An antibody Fv against a DUF2129 protein

The starting design is an antibody Fv that sits mainly against helices of a DUF2129 domain-containing protein from Mycoplasmatota. Every structure and binding outcome described here comes from computational prediction rather than measurement.

Target: MIQRKGIIVFYQSPKVIAEVERLGVHVTYKNENRNYLAGYVDATQFDKIKKLIETVKNVRKVEESLADMKDLDFED

Starting design: VH: QVQLVQSGAEVKKPGSSVKVSCKASGGSVNTRIASWVRQAPGQGLEWMGGIILIIGTANYAQKFQGRVTITADESTSTAYMELSSLRSEDTAVYYCAREVVLSKDEIDVVWGQGTTVTVSS VL: QSVLTQPPSVSEAPRQRVTISCSGSSSNNGSVLINWYQQLPGKAPKLLIYYDDDRASGVSDRFSGSKSGTSASLAISGLQSEDEADYYCAATNYSKNTKVFGGGTQLTVL

A model of the two together, with the target as the first chain:
């Protein structure tokens, strides 16, 4: 059984989106006005992928998302 | 400083396989992607595939899908590329390359010296 | 299938400026990152530019990259004889996690 874990990547440049996808994040949502993306990864690889994405230029921070990936909604 | 040393030149017959190694030394902890690129005589660069070292995920160019396997051994800091069902058109110099994070804002790509593979009957 | 088109050759006089173009086919998705590589005769390639316009470590500011739409350019100012080389653009297809090189451009400094 493949378990998924949600991941949120906050960035300083939209160039990060392509690189994050290349490095193993299945991107499902992008908010280019607020400079973040959300997606999922294989749960067994979450810590490795988070560490890897943190090495990407212009990545501000990486967090686990507990929200349903189909309905992300942020107030600000 | 990261250095990449590749295995030596090989002469192969059509239908056989070749496995080229690429060993990193001098700070390989900061490398994230190992890639394989070949160059036929008088021709341009051709990307074959790559592997994300920490997670072990490999991806290949469609042209080579089914014939190429890229692996890595973290205990020896060595990446490998194996190409099967060789043809004369596979005669080329095979390069390995690694993305290196030098600092927060500094990225480089380090290349091996190249490995000449000659496929002839 | 993405194809990156570069002129086969360009030439320019010393101390002048040259640009090398790199354009995608109609099948190019446009949301790709372009790298530029220099290959001196008999040598392995060297990264010059990544992420469209960021210079790699130790690369002179005489080299600059840009991208607009499906077209990317490498500019080299203050041309020197040591700049005679082959130059390649490369694009990453992030949806398939693959890469493609352009055909390469031979630069001659006359």

Heavy and light chain residues are prefixed H: and L:, and target residues have no prefix. Numbering is sequential along each chain and follows no antibody scheme.

On the heavy side, H:I33, H:I52, H:I54 and H:I55 cover a hydrophobic patch formed by L23, I49 and L52. H:R32 makes a salt bridge with E19 and hydrogen bonds to T55, while H:E99 pairs with R22. The light chain follows the helix from K15 to R22, with L:D53 pairing with K15 and L:D54 reaching across to K57. This design is the first incumbent, the best so far, against which the next is judged.

1. H:R32->P, H:I54->W and H:K104->P together are expected to reduce affinity. Originally H:R32 engages E19 and T55, H:I54 rests on L52, and H:K104 grazes K57. The variant cannot be placed reliably, so the cause is uncertain, although proline can supply none of arginine's polar bonds.

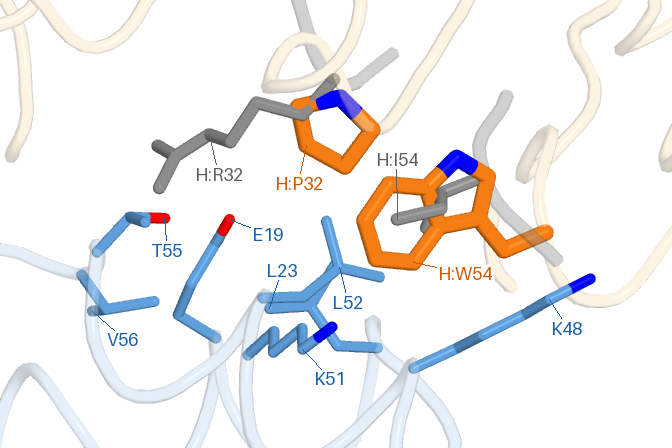
H:R32->P and H:I54->W near E19, L52 and T55, with old side chains gray, new ones orange and target residues blue. These views use one predicted model apiece and draw its polar contacts as dashes; the text counts only contacts that most of the models share.

2. With H:R32->K, H:E99->N and L:L33->I, predicted affinity falls sharply. Again the binding geometry is unresolved. Lysine keeps the charge but offers fewer hydrogen-bond donors, asparagine cannot form a salt bridge with R22, and isoleucine changes the shape presented to K15 and A18. Any of these could matter.

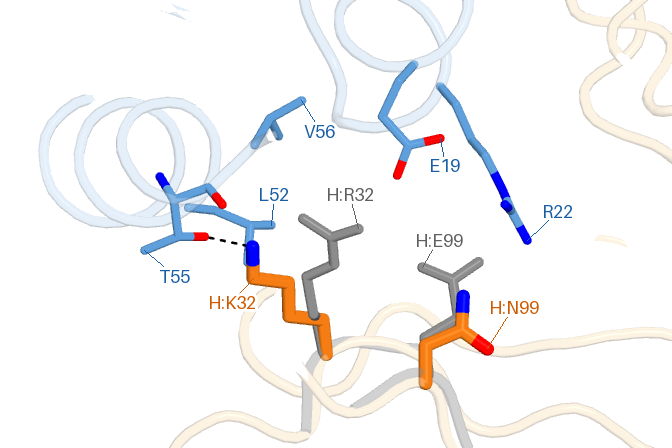
H:R32->K and H:E99->N with E19, R22 and T55.

3. H:N30->V, L:T92->S and L:Y94->G are expected to enhance affinity greatly. The valine just reaches T55, while the smaller CDR-L3 residues only brush the A18, E21 and R22 surface their predecessors pressed against. H:R32 gains contact with L23. Less bulk may let the Fv seat better, though no single mutation can be credited. This becomes the incumbent.

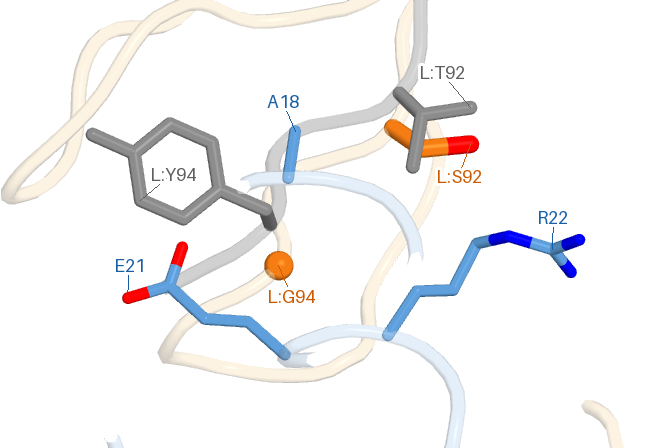
L:Y94->G and L:T92->S beside A18, E21 and R22.

4. L:N28->F and L:N29->R leave predicted affinity essentially unchanged. Neither new CDR-L1 side chain holds a contact with the target, and a faint touch on K30 disappears, as does a hydrogen bond from H:R32 to T55. These positions seem peripheral, and the incumbent stays.

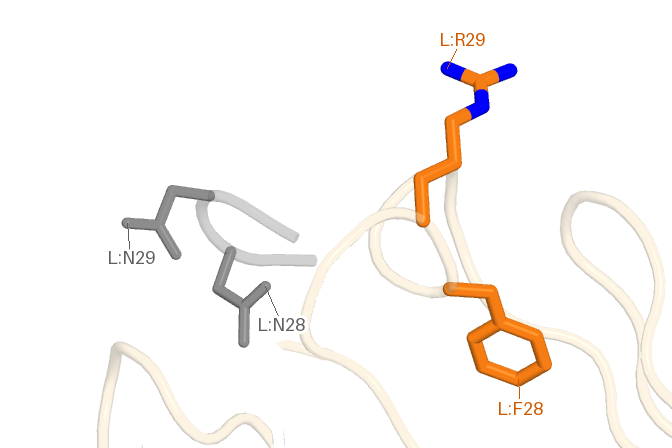
L:N29->R and L:N28->F, with the old binder laid onto the new pose and no target residue near enough to draw.

5. H:I54->V with L:S31->R is expected to enhance affinity. The serine only skimmed A18, whereas arginine reaches E21 for a salt bridge, despite the nearby positive K30. The shorter valine eases off K48, and H:R32 gains contact with V56 and the T55 backbone. Either mutation may be responsible, and both are carried forward.

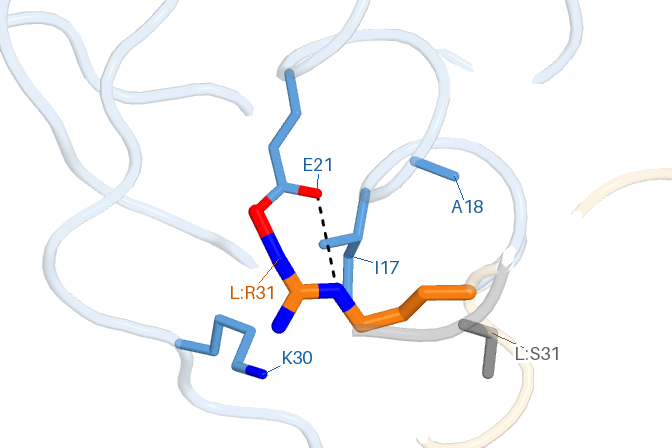
L:S31->R among I17, A18, E21 and K30.

6. H:I55->L and L:L33->V lower the predicted affinity. The new leucine keeps the contacts with Q45, K48 and I49, adding L52 and a backbone hydrogen bond to Q45. Valine, however, scarcely reaches K15 and A18, and H:R32 loses V56 and the T55 backbone. Those losses may outweigh the gains.

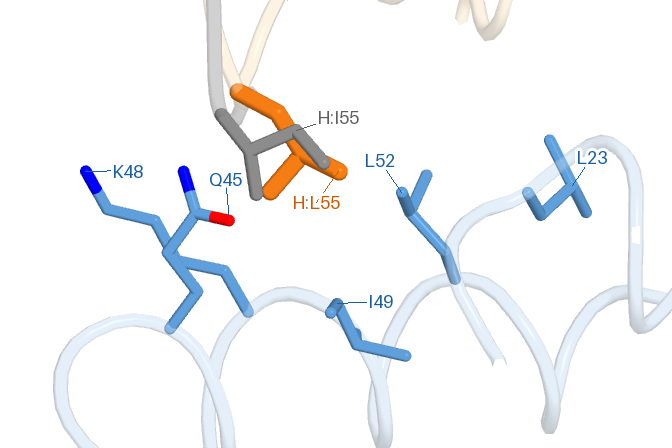
H:I55->L against Q45, K48, I49 and L52.

7. Affinity is expected to decline with H:R32->L, L:N29->S and L:I34->V. Leucine preserves the hydrophobic contact with L23 and L52 but gives up V56, the E19 salt bridge and the hydrogen bonds to T55. Neither light-chain position engages the target, so losing arginine's polar head is the likeliest cause.

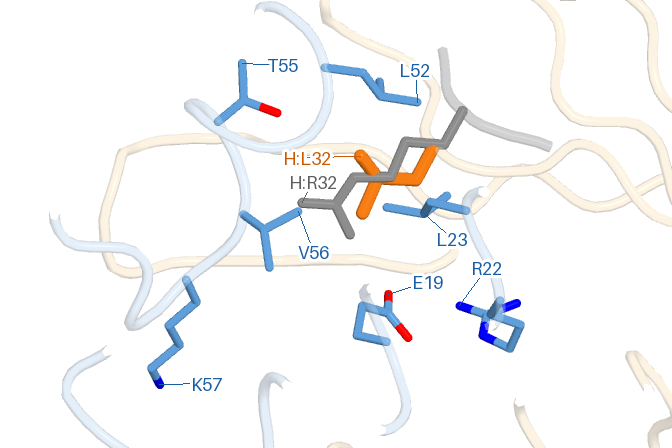
H:R32->L among E19, L23, L52 and T55.

8. H:I52->T and L:G94->R are expected to reduce affinity severely. The smaller, polar threonine leaves L23, and H:I33 slips off R22. Arginine lies against A18 and forms a salt bridge with E21, but that does not rescue the design. Restoring bulk here may disturb the seating.

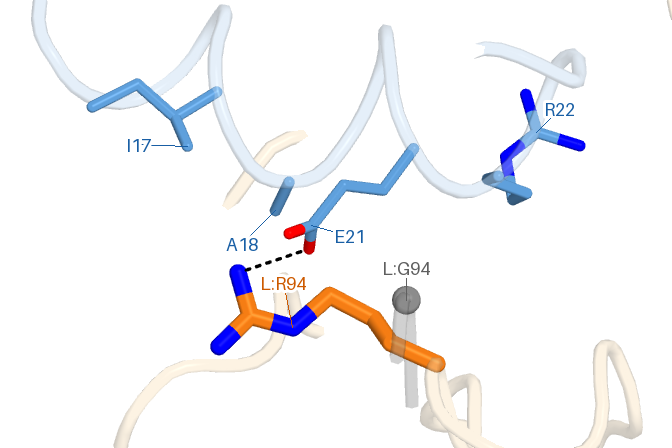
L:G94->R beside A18, E21 and R22.

9. H:I55->H, H:E99->Q and L:L33->Y bring a large drop in predicted affinity. Histidine abandons Q45, K48 and I49 for a hydrogen bond to the R22 backbone. Glutamine removes the charge conflict with E19 but also the R22 salt bridge, and tyrosine keeps K15 while losing A18. With H:I33 leaving L23 and H:R32 leaving L52, the hydrophobic patch appears less well covered.

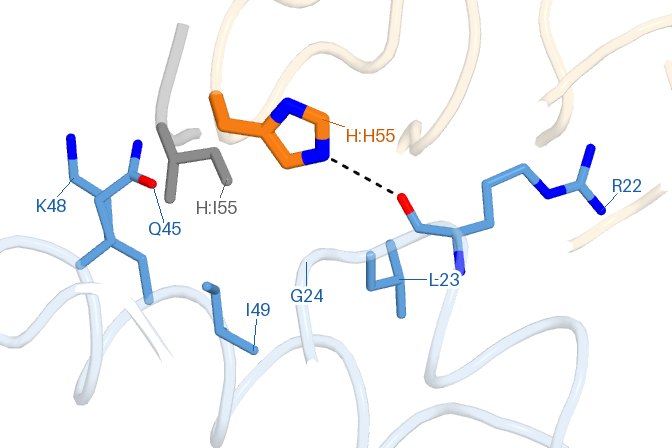
H:I55->H with R22, Q45, K48 and I49.

10. H:V54->W and L:N97->W are expected to weaken binding. The heavy-chain tryptophan settles on K51 and L52, which valine scarcely reached or missed, and the light-chain one retains contact with R22. Meanwhile H:R32 loses E19, V56 and the T55 backbone, suggesting that the large rings shift the interface.

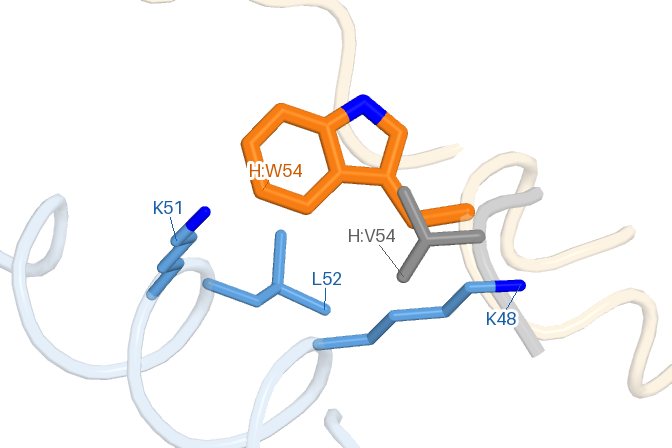
H:V54->W next to K48, K51 and L52.

11. For L:D52->F, L:G94->L and L:N97->Y, the expected loss of affinity is large. The original residues lie lightly on K15, close to A18 and E21, and against R22, respectively. No dependable arrangement emerges for the variant, so crowding by the larger side chains is only a conjecture.

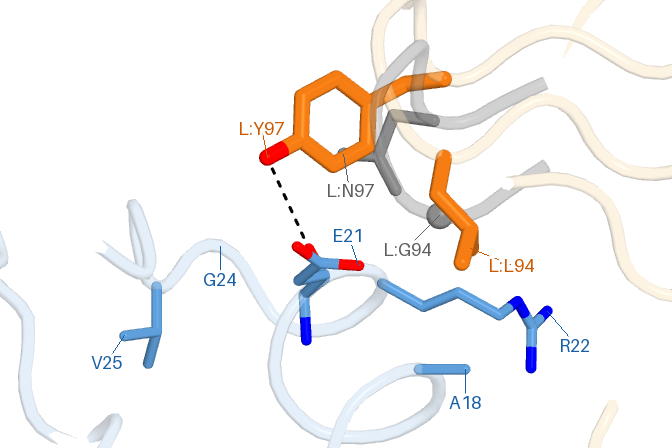
L:G94->L and L:N97->Y near A18, E21, R22 and G24.

12. H:I33->Y, L:D53->Q and L:G94->D are expected to leave affinity about the same. Tyrosine loses L23 and only grazes R22, and the new aspartate stays clear of the target. Glutamine gives up the K15 salt bridge, but neighbouring L:D52 takes it over. That exchange may help, though the contacts do not explain why H:R32 can lose E19 without evident cost. The incumbent stays.

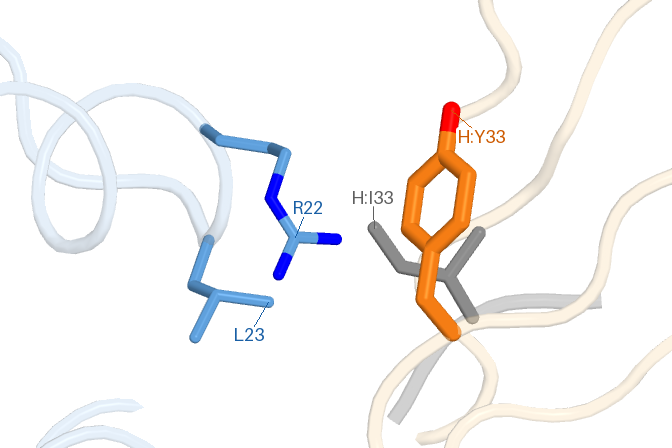
H:I33->Y beside R22 and L23.

13. L:R31->N and L:Y51->L make little difference to predicted affinity. Asparagine rests on A18, shedding both the E21 salt bridge and the repulsion from K30, which may roughly cancel. Leucine trades tyrosine's contacts with E19 for K57, while the backbone hydrogen bond to K15 survives. Neither mutation is kept.

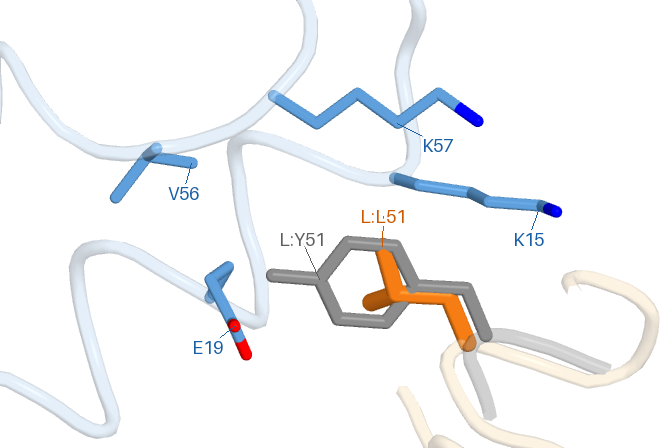
L:Y51->L among K15, E19 and K57.

14. H:I55->S and L:G94->Y are expected to reduce affinity substantially. Serine's backbone bonds to Q45, but the nonpolar contact with Q45, K48 and I49 is gone. The restored tyrosine presses on A18 and R22. The result fits a need for a hydrophobe at the first site, for room at the second, or both.

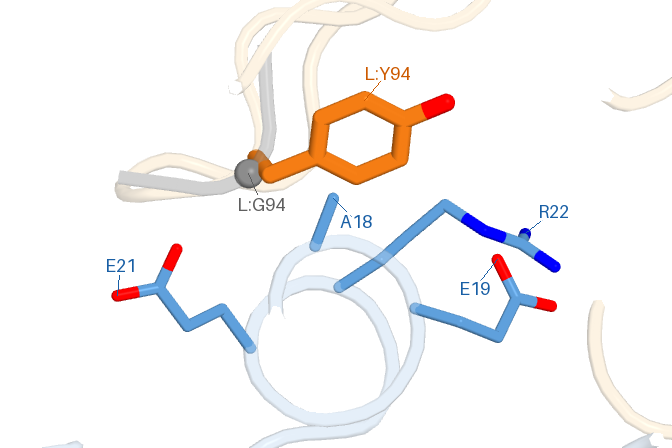
L:G94->Y against A18, E19, E21 and R22.

15. With H:I55->F, H:D105->E and L:D54->E, modelled affinity drops steeply. The variant's position on the target is too uncertain to read contacts from. Phenylalanine may not fit isoleucine's place by I49, and the longer acids may be poorly positioned for K57, which H:D105 grazed and L:D54 paired with.

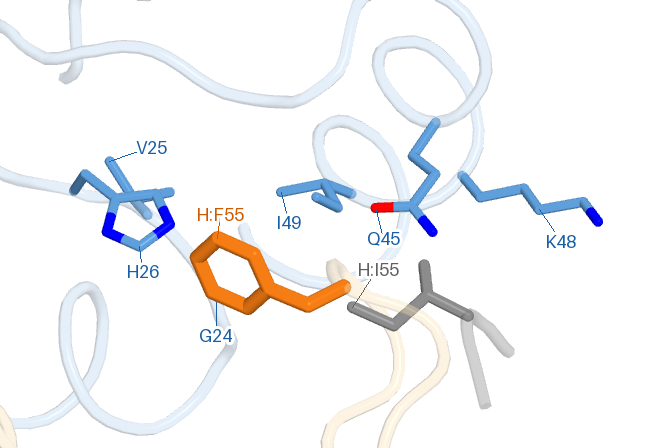
H:I55->F near Q45, K48 and I49, with the variant laid onto the earlier design's pose.

16. L:R31->S, L:L33->Y and L:G94->F are expected to bind far more weakly. Serine forfeits the E21 salt bridge, tyrosine keeps K15 and A18, and phenylalanine spreads over A18, E19 and R22. H:R32 loses V56 and its hydrogen bonds to T55. Since design 13 tolerates the loss of L:R31, the rings crowding around A18 are the stronger suspects.

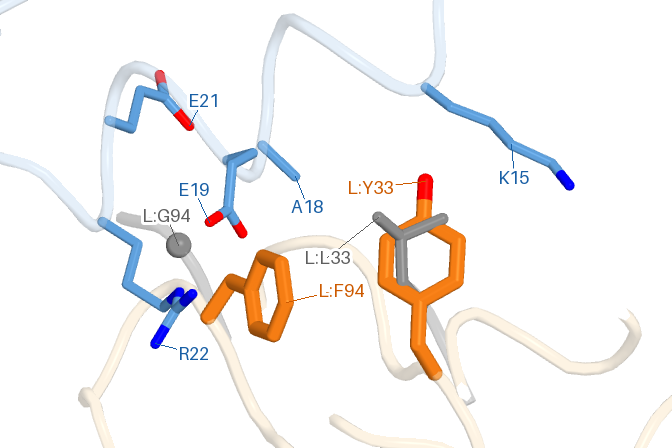
L:G94->F and L:L33->Y along K15, A18, E19 and R22.

17. H:I107->Y, L:V32->I and L:N97->R are expected to enhance affinity. Arginine keeps asparagine's contact with R22, extends to G24 and hydrogen-bonds to the E21 backbone, a good partner near the helix end, where carbonyls are exposed. L:G94 gains a backbone-to-backbone hydrogen bond with R22. The tyrosine just touches R22 and the isoleucine makes no lasting contact, so arginine is the plausible, though unproven, source of the gain. All three enter the incumbent.

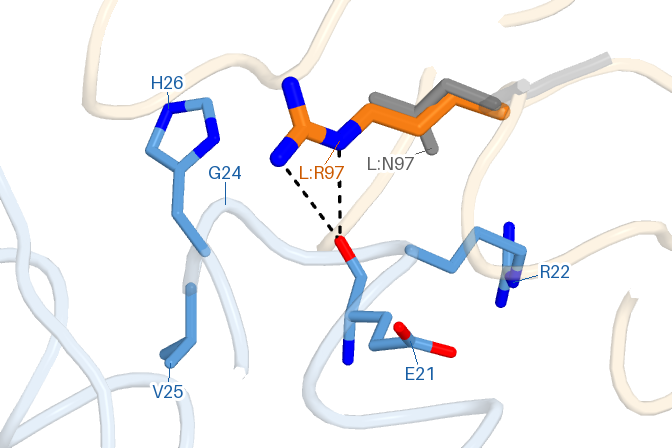
L:N97->R beside E21, R22 and G24.

18. H:I33->T and H:I52->Q reduce the expected affinity. Both isoleucines lay against L23. Threonine now only skims R22, glutamine bonds to the L23 backbone instead, and L:R97 loses G24. A hydrogen bond seems a poor exchange for covering this leucine.

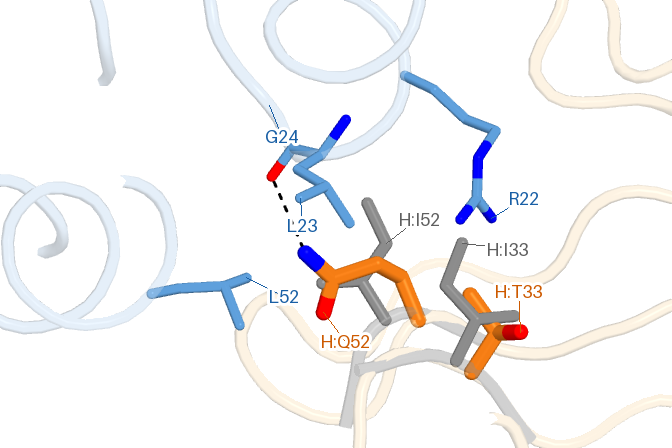
H:I52->Q and H:I33->T around R22, L23 and G24.

The best overall is design 17, with a confidently modelled interface and much higher predicted affinity than the start. It carries H:N30->V, H:I54->V, H:I107->Y, L:S31->R, L:V32->I, L:T92->S, L:Y94->G and L:N97->R. In this complex L:R31 lies on I17 and A18 and pairs with E32 rather than E21.

Final design: VH: QVQLVQSGAEVKKPGSSVKVSCKASGGSVVTRIASWVRQAPGQGLEWMGGIILVIGTANYAQKFQGRVTITADESTSTAYMELSSLRSEDTAVYYCAREVVLSKDEYDVVWGQGTTVTVSS VL: QSVLTQPPSVSEAPRQRVTISCSGSSSNNGRILINWYQQLPGKAPKLLIYYDDDRASGVSDRFSGSKSGTSASLAISGLQSEDEADYYCAASNGSKRTKVFGGGTQLTVL

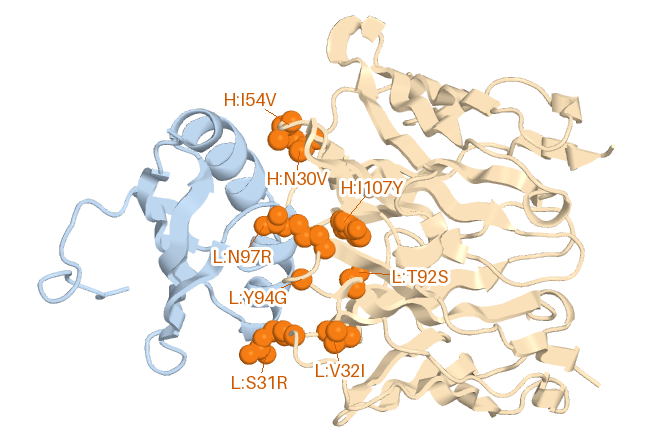
The final complex, with the target pale blue, the binder pale orange and side chains that differ from the start as orange spheres.

The predictions favor aliphatic cover for the target's hydrophobic patch: H:I52 on L23, supported by H:I33, and H:I55 on Q45 and I49, with a modest H:V54 alongside. They favor arginine at H:32, whose stem meets L23, L52 and V56 and whose head can reach E19 and T55. Acids suit the basic residues, with H:E99 facing R22, L:D54 facing K57 and a CDR-L2 aspartate facing K15. Along the K15 to R22 helix, they favor leucine at L:33, glycine at L:94 and arginine at L:97, while L:28, L:29, L:31 and L:51 appear more forgiving.

Because the mutations come in groups, these preferences remain inferences. The computed outcomes argue against bulky side chains at L:94, aromatic rings at H:54, L:33 and L:97, polar residues at H:52 and H:55, and replacing H:R32 or neutralizing H:E99. Here, added contact often accompanies lower predicted affinity when the rest of the interface loses its fit.